Q: The target is the flagellar hook capping protein from Alicyclobacillus.

Target sequence: MSQVTGPGSTLSQNAFLKLMVMQMQYQNPLQPQSSSQFLSQLAQFTSLEQMTNVASTDTQNLFVSQLSVEQKLIGQKVTFQNPDQTTSTGTVTGIKIVKGTPQLMVNGTTVALTSLTQIGGA

Starting minibinder: DELKRALRRLARAIVKRSRAIEALEERRRRLGDDDGADALDEYIRDLKRGHDEAVRSAVKLARLIARQES

Predicted complex (target, then binder):
């Protein structure tokens, strides 16, 4: 599946290329594009590309940070709410990546951090 | 306290990503509504959706860790 949205994806780069081409074609129609106006537009596209690269890098850092937090939960007992609103308890045995997001493995199923109600047994 | 340090790193990563998304949204507003903008809009929507989930996860963990220490 090549359509997963993520850091530095082809979708982002295609958007930048399209925007750059359109900016060159749709400049101020009342006056011809001057050299300084063209260079300003090119600088704007370069800045946008760098902003997208920063966002991509920060997304990778976020993923690594989420994974690091979840790794510290391995071996701990947790209580969580099931989709039917019942509560289950189990020990975290690992981590599984689901749709690009790290989730806990508990009782043979994946458990999102947002469904946890307790960490530790008491 | 390795869990607390990992959570603090996650919070910092969330803040950095929030700032990157906001900067990207501001730049997007300057470009207008041409066809290429649709692809950038979709990318920003995906970034924000995953970001909201990360924020909720970090807040949930912070509250649960506070209970664990009581």
């Amino acid at each position: 599946m090549s359509q997963v949205t993520g850091p530095g994806s082809t979708l982002s780069q295609n958007a930048f290329l399209k925007l750059m081409v359109m900016q060159m074609q749709y400049q101020n129609p009342l006056q011809p594009q001057s050299s300084s106006q063209f260079l300003s537009q090119l600088a704007q596209f370069t800045s946008l590309e760098q902003m997208t690269n920063v966002a991509s890098t920060d997304t990778q850092n976020l993923f690594v940070s989420q994974l690091s937090v979840e790794q510290k939960l391995i071996g701990q007992k947790v209580t969580f709410q099931n989709p039917d609103q019942t509560t289950s308890t189990g020990t975290v045995t690992g981590i599984k990546i689901v749709k690009g997001t790290p989730q806990l493995m508990v009782n043979g199923t994946t458990v999102a951090l947002t469904s946890l109600t307790q960490i530790g047994g008491a | 306290d390795e869990l607390k340090r990992a959570l603090r790193r996650l919070a910092r990563a969330i803040v950095k990503r929030s700032r990157a998304i906001e900067a990207l949204e501001e730049r997007r507003r300057r470009l207008g509504d041409d066809d290429g903008a649709d692809a950038l809009d979709e990318y920003i929507r995906d970034l924000k959706r995953g970001h909201d989930e990360a924020v909720r996860s970090a807040v949930k963990l912070a509250r649960l860790i506070a209970r664990q220490e009581s």

All structures and binding effects here are computed, not measured.

What does A13Y/L47V/L61F/Q68V do to the binder?

A: Predicted affinity falls, and the starting design stays. Binder Ala13 originally rests against target Leu62, and binder Leu61 against target Val69 and Leu113, while binder Leu47 and Gln68 only graze the surface. The new aromatic rings may crowd the interface, but the mutant has no reliable pose, so no single substitution can be blamed.

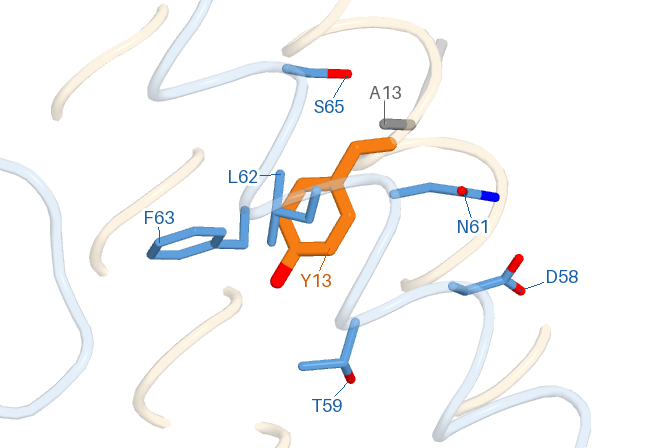
A13Y overlaid on the earlier pose near target Asn61, Leu62 and Ser65, with the old side chain gray, the new one orange and target residues blue. These views use one predicted model apiece and draw its polar contacts as dashes; some don't hold up in repeat predictions, and the text doesn't count them.

Q: What about R27Y?

A: Predicted binding is stronger, and this becomes the best design so far. In the binder's first helix, Tyr27 keeps arginine's contacts with target Leu48 and Met51 and its hydrogen bond to the target's Gln44 backbone, but loses the bond to target Ser47. Binder Tyr43 also reaches target Ala55. An uncharged ring probably suits the leucine and methionine better than a charged side chain does.

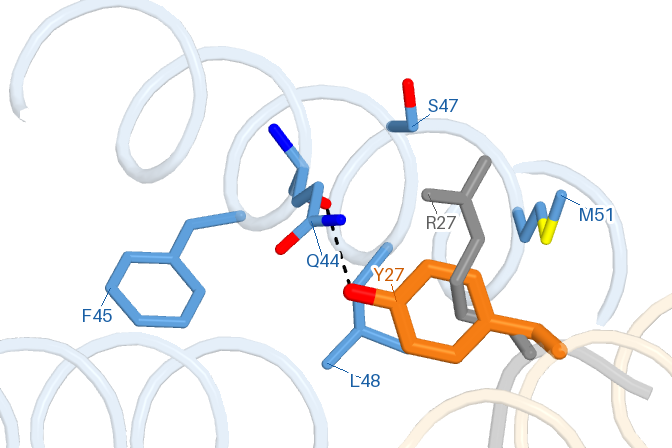
R27Y beside target Gln44, Ser47, Leu48 and Met51.

Q: How does K60F fare?

A: Predicted affinity falls sharply. Lys60, in the binder's second helix, lies against target Thr114 and hydrogen-bonds to the backbone of target Leu116. The mutant cannot be placed with confidence, plausibly because a phenylalanine side chain has no donor for that bond.

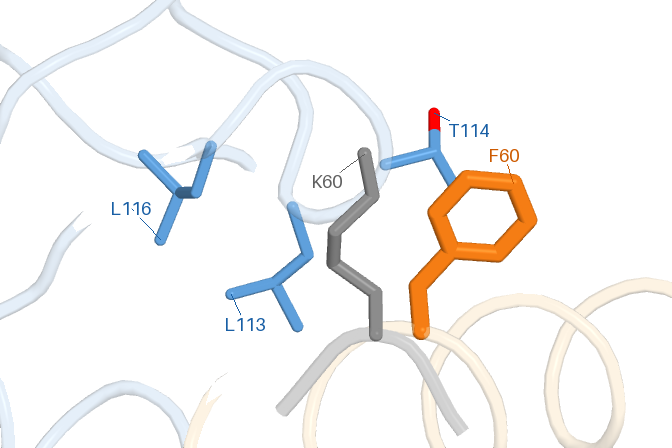
K60F with target Leu113, Thr114 and Leu116.

Q: And R17H?

A: It is predicted to be strongly beneficial and is carried forward. Binder His17 keeps arginine's contacts with target Asp58 and Leu62 and its hydrogen bond to target Thr59, and now nestles against that threonine too. Binder Ala13 gains target Asn61 and binder Ala54 gains target Gln66, although binder Arg9 and Arg67 lose hydrogen bonds. The compact ring may let the helices seat more snugly.

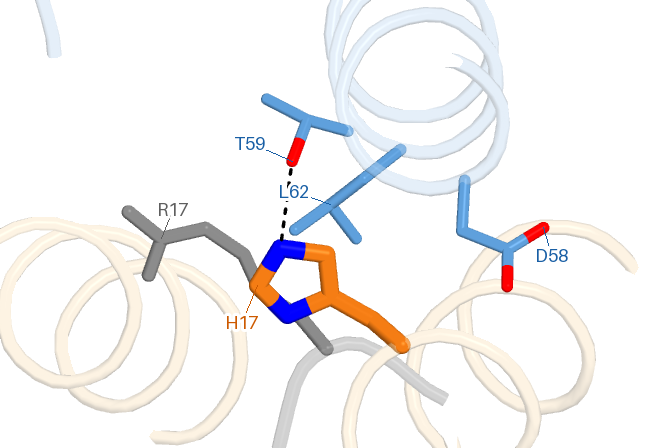
R17H among target Asp58, Thr59 and Leu62.

Q: What happens with L40F?

A: It is predicted to be neutral, so Leu40 stays. This binder leucine touches target Leu48, and phenylalanine extends the contact to target Phe16 and Leu19. Meanwhile, binder Tyr27 loses its hydrogen bond to the target's Gln44 backbone, which may offset the added hydrophobic contact.

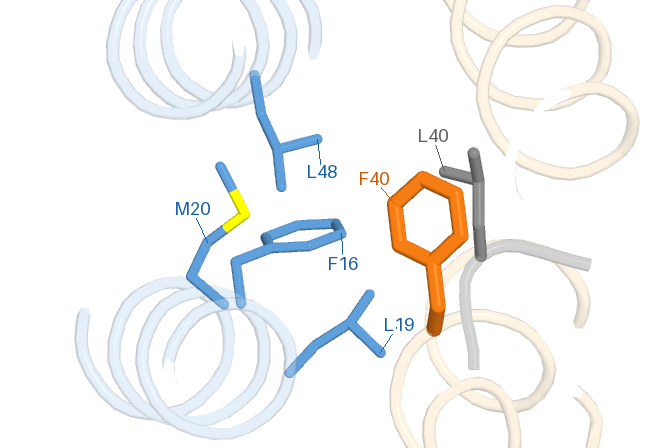
L40F near target Phe16, Leu19 and Leu48.

Q: How does A20V/Y27T/D34L/L47H compare?

A: Predicted binding is much weaker. Binder Thr27 still touches target Leu48 but loses tyrosine's hold on target Met51 and the Gln44 backbone. Binder Val20 keeps alanine's contact with target Ala55, binder Leu34 finds target Gln23, and binder His47 hydrogen-bonds to target Thr59. Losing the ring is a plausible cause despite these new contacts, though its effect is not isolated.

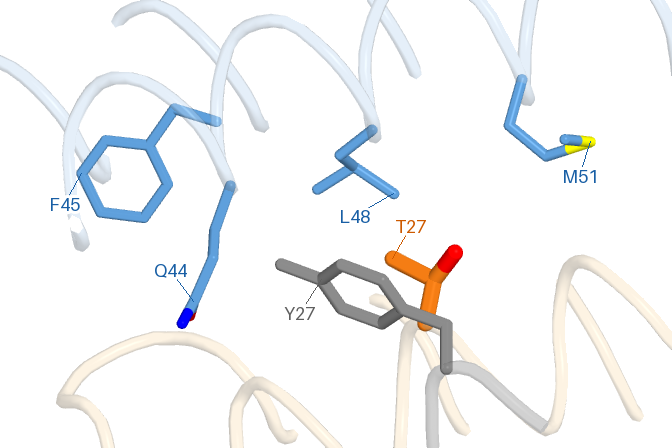
Y27T beside target Gln44, Leu48 and Met51.

Q: What is the effect of K16M/L24F/A54E/Q68D?

A: It is predicted to be highly deleterious, with no dependable pose. In the best design so far, Lys16 skims target Asp58, Leu24 meets target Met51, Ala54 sits against target Leu62 and Gln66, and Gln68 hydrogen-bonds to the backbone of target Ile119. A charged glutamate next to Leu62 could be costly, but the other substitutions may contribute.

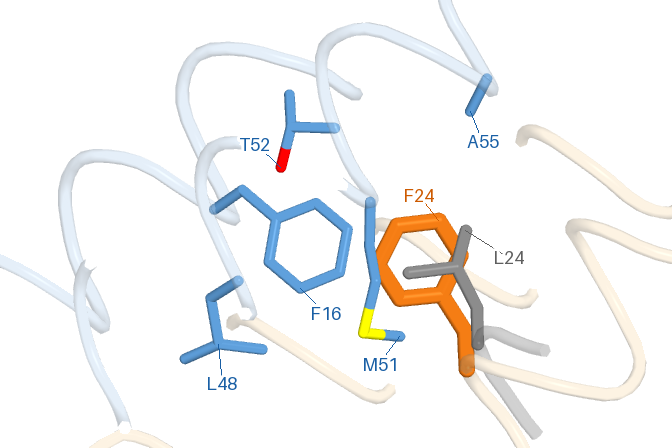
L24F near target Leu48, Met51 and Ala55.

Q: What does H17L do?

A: Predicted affinity falls steeply. Unlike histidine, binder Leu17 makes no lasting target contact, and the binder shifts position, losing its contacts from Ala13 to target Asn61 and from Ala54 to target Gln66. Arginine and histidine both hydrogen-bond to target Thr59, whereas leucine cannot, which suggests that this bond helps anchor the binder.

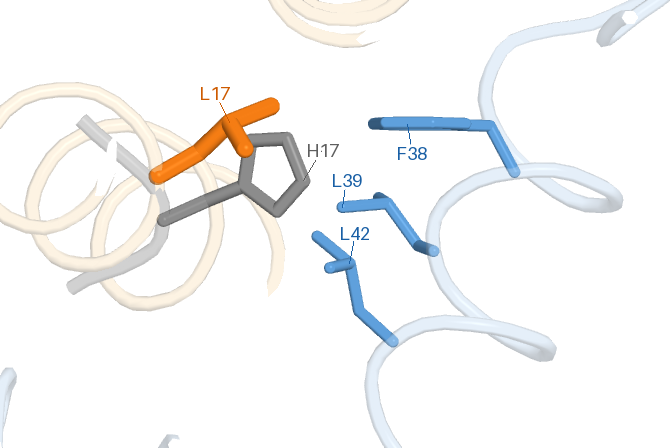
H17L, with the old binder overlaid on the new pose, near target Phe38, Leu39 and Leu42.

Q: And A39M?

A: Predicted affinity is essentially unchanged, and Ala39 is retained. This alanine in the binder's second helix has no consistent partner, while the longer methionine reaches target Leu11 and Ala15. Extra hydrophobic contact here seems to add little.

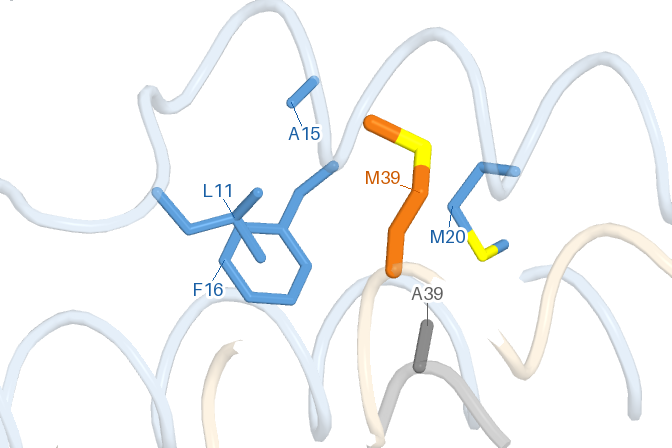
A39M with target Leu11, Ala15 and Phe16.

Q: What comes of L10R/Y27W/D34N/L47I?

A: Predicted binding is far weaker, and the mutant's placement is uncertain. Binder Leu10 normally fits against target Ser65, Gln66 and Val69, where arginine might bury a charge. Tryptophan could also be too bulky for the site that binder Tyr27 fills beside target Leu48 and Met51. Binder Asp34 and Leu47 have little contact to lose, but the individual effects cannot be separated.

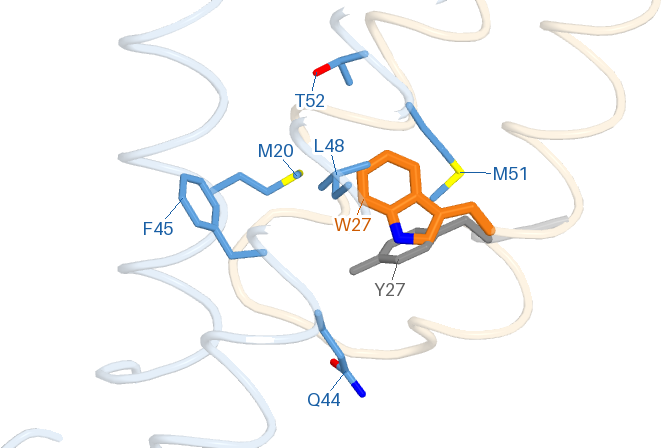
Y27W overlaid on the earlier pose near target Gln44, Leu48 and Met51.

Q: What about L47I alone?

A: The substitution is predicted to be neutral and is not kept. Either side chain at binder position 47 only brushes target Ala55 and Thr59, though binder Ala13 loses touch with target Asn61. This suggests that the previous mutant's decline comes mainly from its other substitutions.

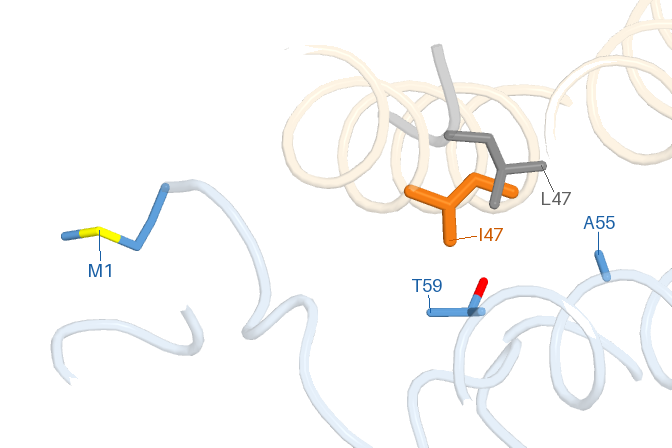
L47I near target Ala55 and Thr59.

Q: How does H17N/L24V/A39D/Q68H fare?

A: Predicted affinity falls a long way, and no trustworthy pose emerges. Asparagine can form hydrogen bonds, but may not reproduce the fit of binder His17 against target Asp58, Thr59 and Leu62. The binder's contacts from Leu24 to target Met51 and from Gln68 to target Ile119 are also at stake, and Asp39 adds a charge, so the cause remains open.

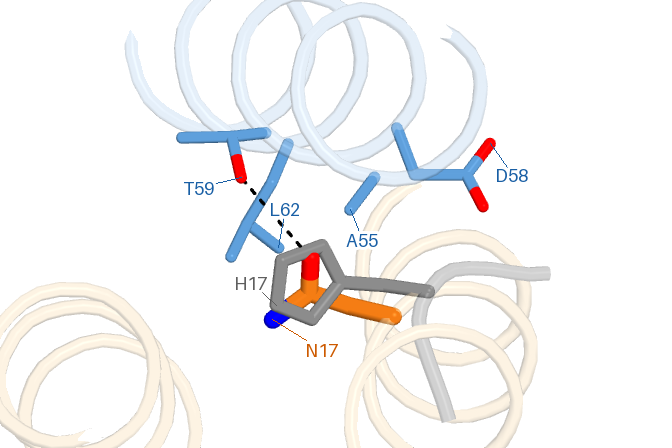
H17N with target Asp58, Thr59 and Leu62.

Q: And A13S/G50I/K60R/L61I?

A: Predicted affinity rises, making this the best design so far. Binder Ser13 stays against target Leu62 and trades its contact with target Asn61 for a hydrogen bond to target Ser65. Binder Ile50 reaches target Pro7 and Thr59, where glycine offered almost nothing. Binder Arg60 keeps lysine's bond to the target's Leu116 backbone and adds another to the Thr114 backbone, while binder Ile61 preserves leucine's contacts with target Val69 and Leu113. Binder Arg67 also regains its bond to the backbone of target Thr117. The credit belongs to the set as a whole.

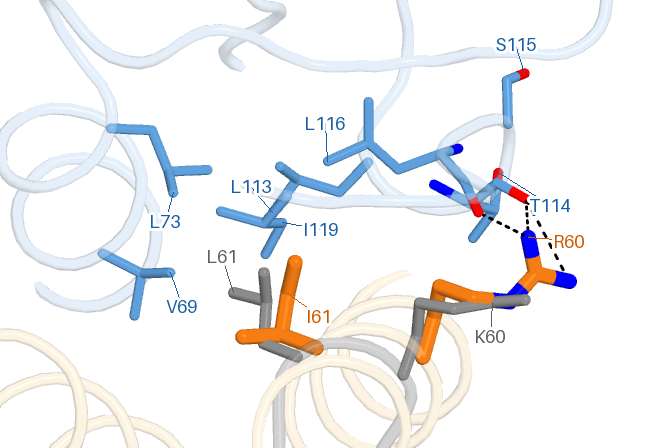
L61I and K60R near target Val69, Leu113, Thr114 and Leu116.

Q: What does L64P do?

A: It is predicted to be severely deleterious. Binder Leu64 lies along target Leu116, Thr117, Gln118 and Ile119, whereas proline touches only Gln118. Binder Arg60 also loses its bond to the target's Leu116 backbone. Proline offers less hydrophobic surface and probably distorts the binder's second helix too.

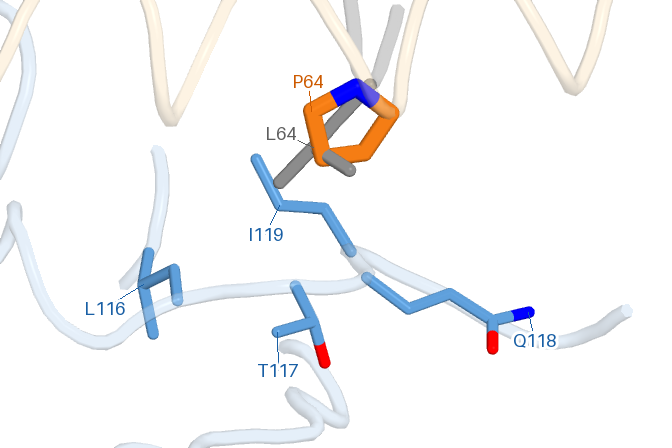
L64P beside target Leu116, Thr117, Gln118 and Ile119.

Q: What happens with D46I?

A: Predicted binding becomes much weaker. Binder Asp46 has no regular target partner. Isoleucine contacts target Asn61 and Leu62, but in a shifted pose where binder Ile50 no longer meets target Pro7. The new hydrophobic side chain may draw the binder into a less favorable arrangement.

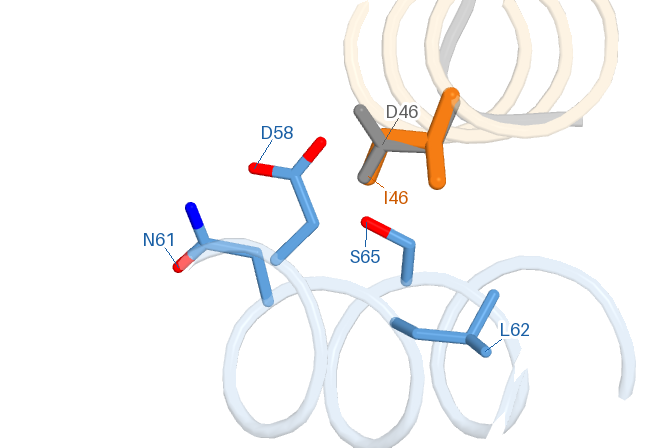
D46I, with the old binder overlaid on the new pose, near target Asp58, Asn61 and Leu62.

Q: How does A6I/E53K/A54G/Q68M compare?

A: There is a large fall in predicted affinity, and the pose is unresolved. Binder Ala6 sits close to target Ser68 and Val69, where isoleucine may not fit. Glycine could loosen the helix where binder Ala54 meets target Leu62. The mutant also reverses the charge of binder Glu53, near target Thr101, and replaces binder Gln68, which bonds to the target's Ile119 backbone. Any of these could contribute.

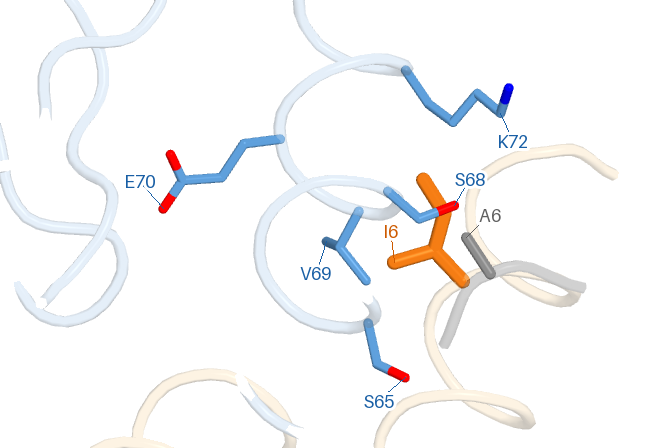
A6I overlaid on the earlier pose near target Ser65, Ser68 and Val69.

Q: What about I61E?

A: Predicted binding is far weaker, with no credible placement on the target. Binder Ile61, like leucine before it, rests against target Val69 and Leu113. Glutamate would bring a negative charge into that hydrophobic patch, which likely explains the loss.

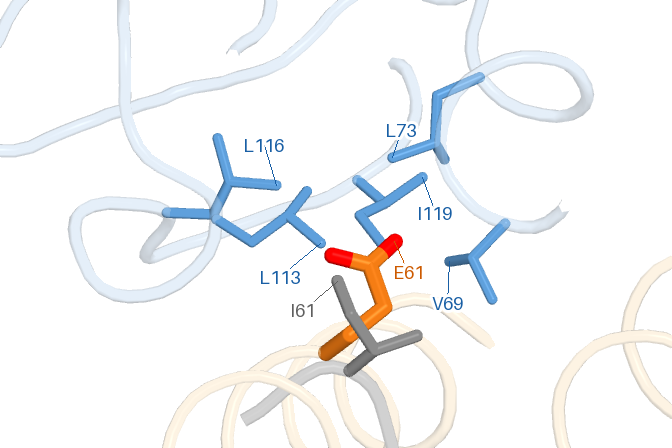
I61E overlaid on the earlier pose among target Val69, Leu73 and Leu113.

Q: And E53D?

A: Predicted affinity holds about level, so Glu53 stays. This binder glutamate only grazes target Thr101, and aspartate lightly touches both that residue and target Gln66. Binder Ile50 loses contact with target Pro7 at no apparent cost. Shortening a peripheral side chain while keeping its charge seems to matter little.

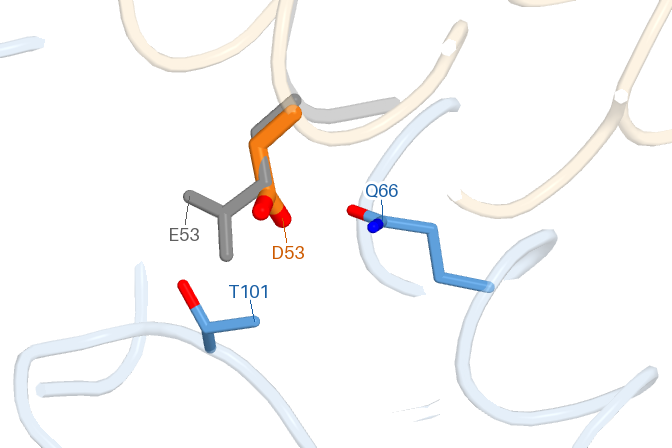
E53D near target Gln66 and Thr101.

Q: Which design is best overall?

A: It is the one carrying A13S/R17H/R27Y/G50I/K60R/L61I. Its predicted binding is much stronger than the starting design's, and its interface is modelled with confidence.

Final sequence: DELKRALRRLARSIVKHSRAIEALEEYRRRLGDDDGADALDEYIRDLKRIHDEAVRSAVRIARLIARQES

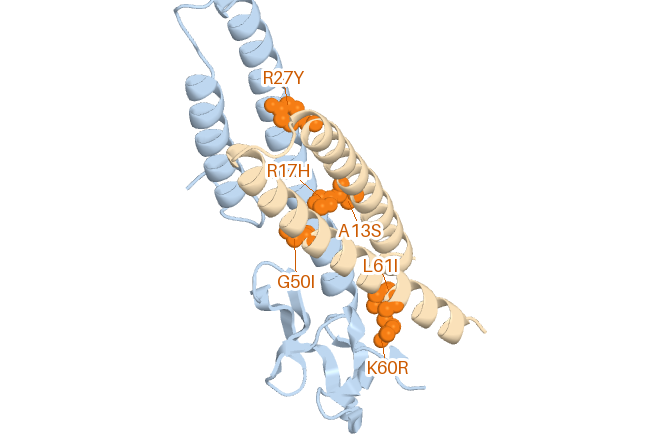
The final complex, with the target pale blue, the binder pale orange and the side chains that differ from the start as orange spheres.

Q: What does this target want from a binder?

A: On the binder's first helix, the predictions favor histidine at position 17, compact and able to hydrogen-bond to target Thr59, and tyrosine at 27, against target Leu48 and Met51. These are the gains traceable to single substitutions. Binder Leu10 and small residues at 6 and 13 line the target helix from Leu62 to Val69, though the evidence for them comes only from combined substitutions.

On the second helix, the predictions favor lysine or arginine at 60 to bond with the target's backbone at Leu116, an aliphatic residue at 61 for target Val69 and Leu113, and leucine at 64 along target Leu116 to Ile119. Binder Ile50, against target Thr59, belongs to a favorable set but is never tested alone.

They argue against leucine at binder position 17, phenylalanine at 60, a negative charge at 61, proline at 64 and isoleucine at 46. Larger hydrophobic residues at 39 or 40 and conservative swaps at 47 or 53 leave predicted affinity about the same, so added contact alone is not enough.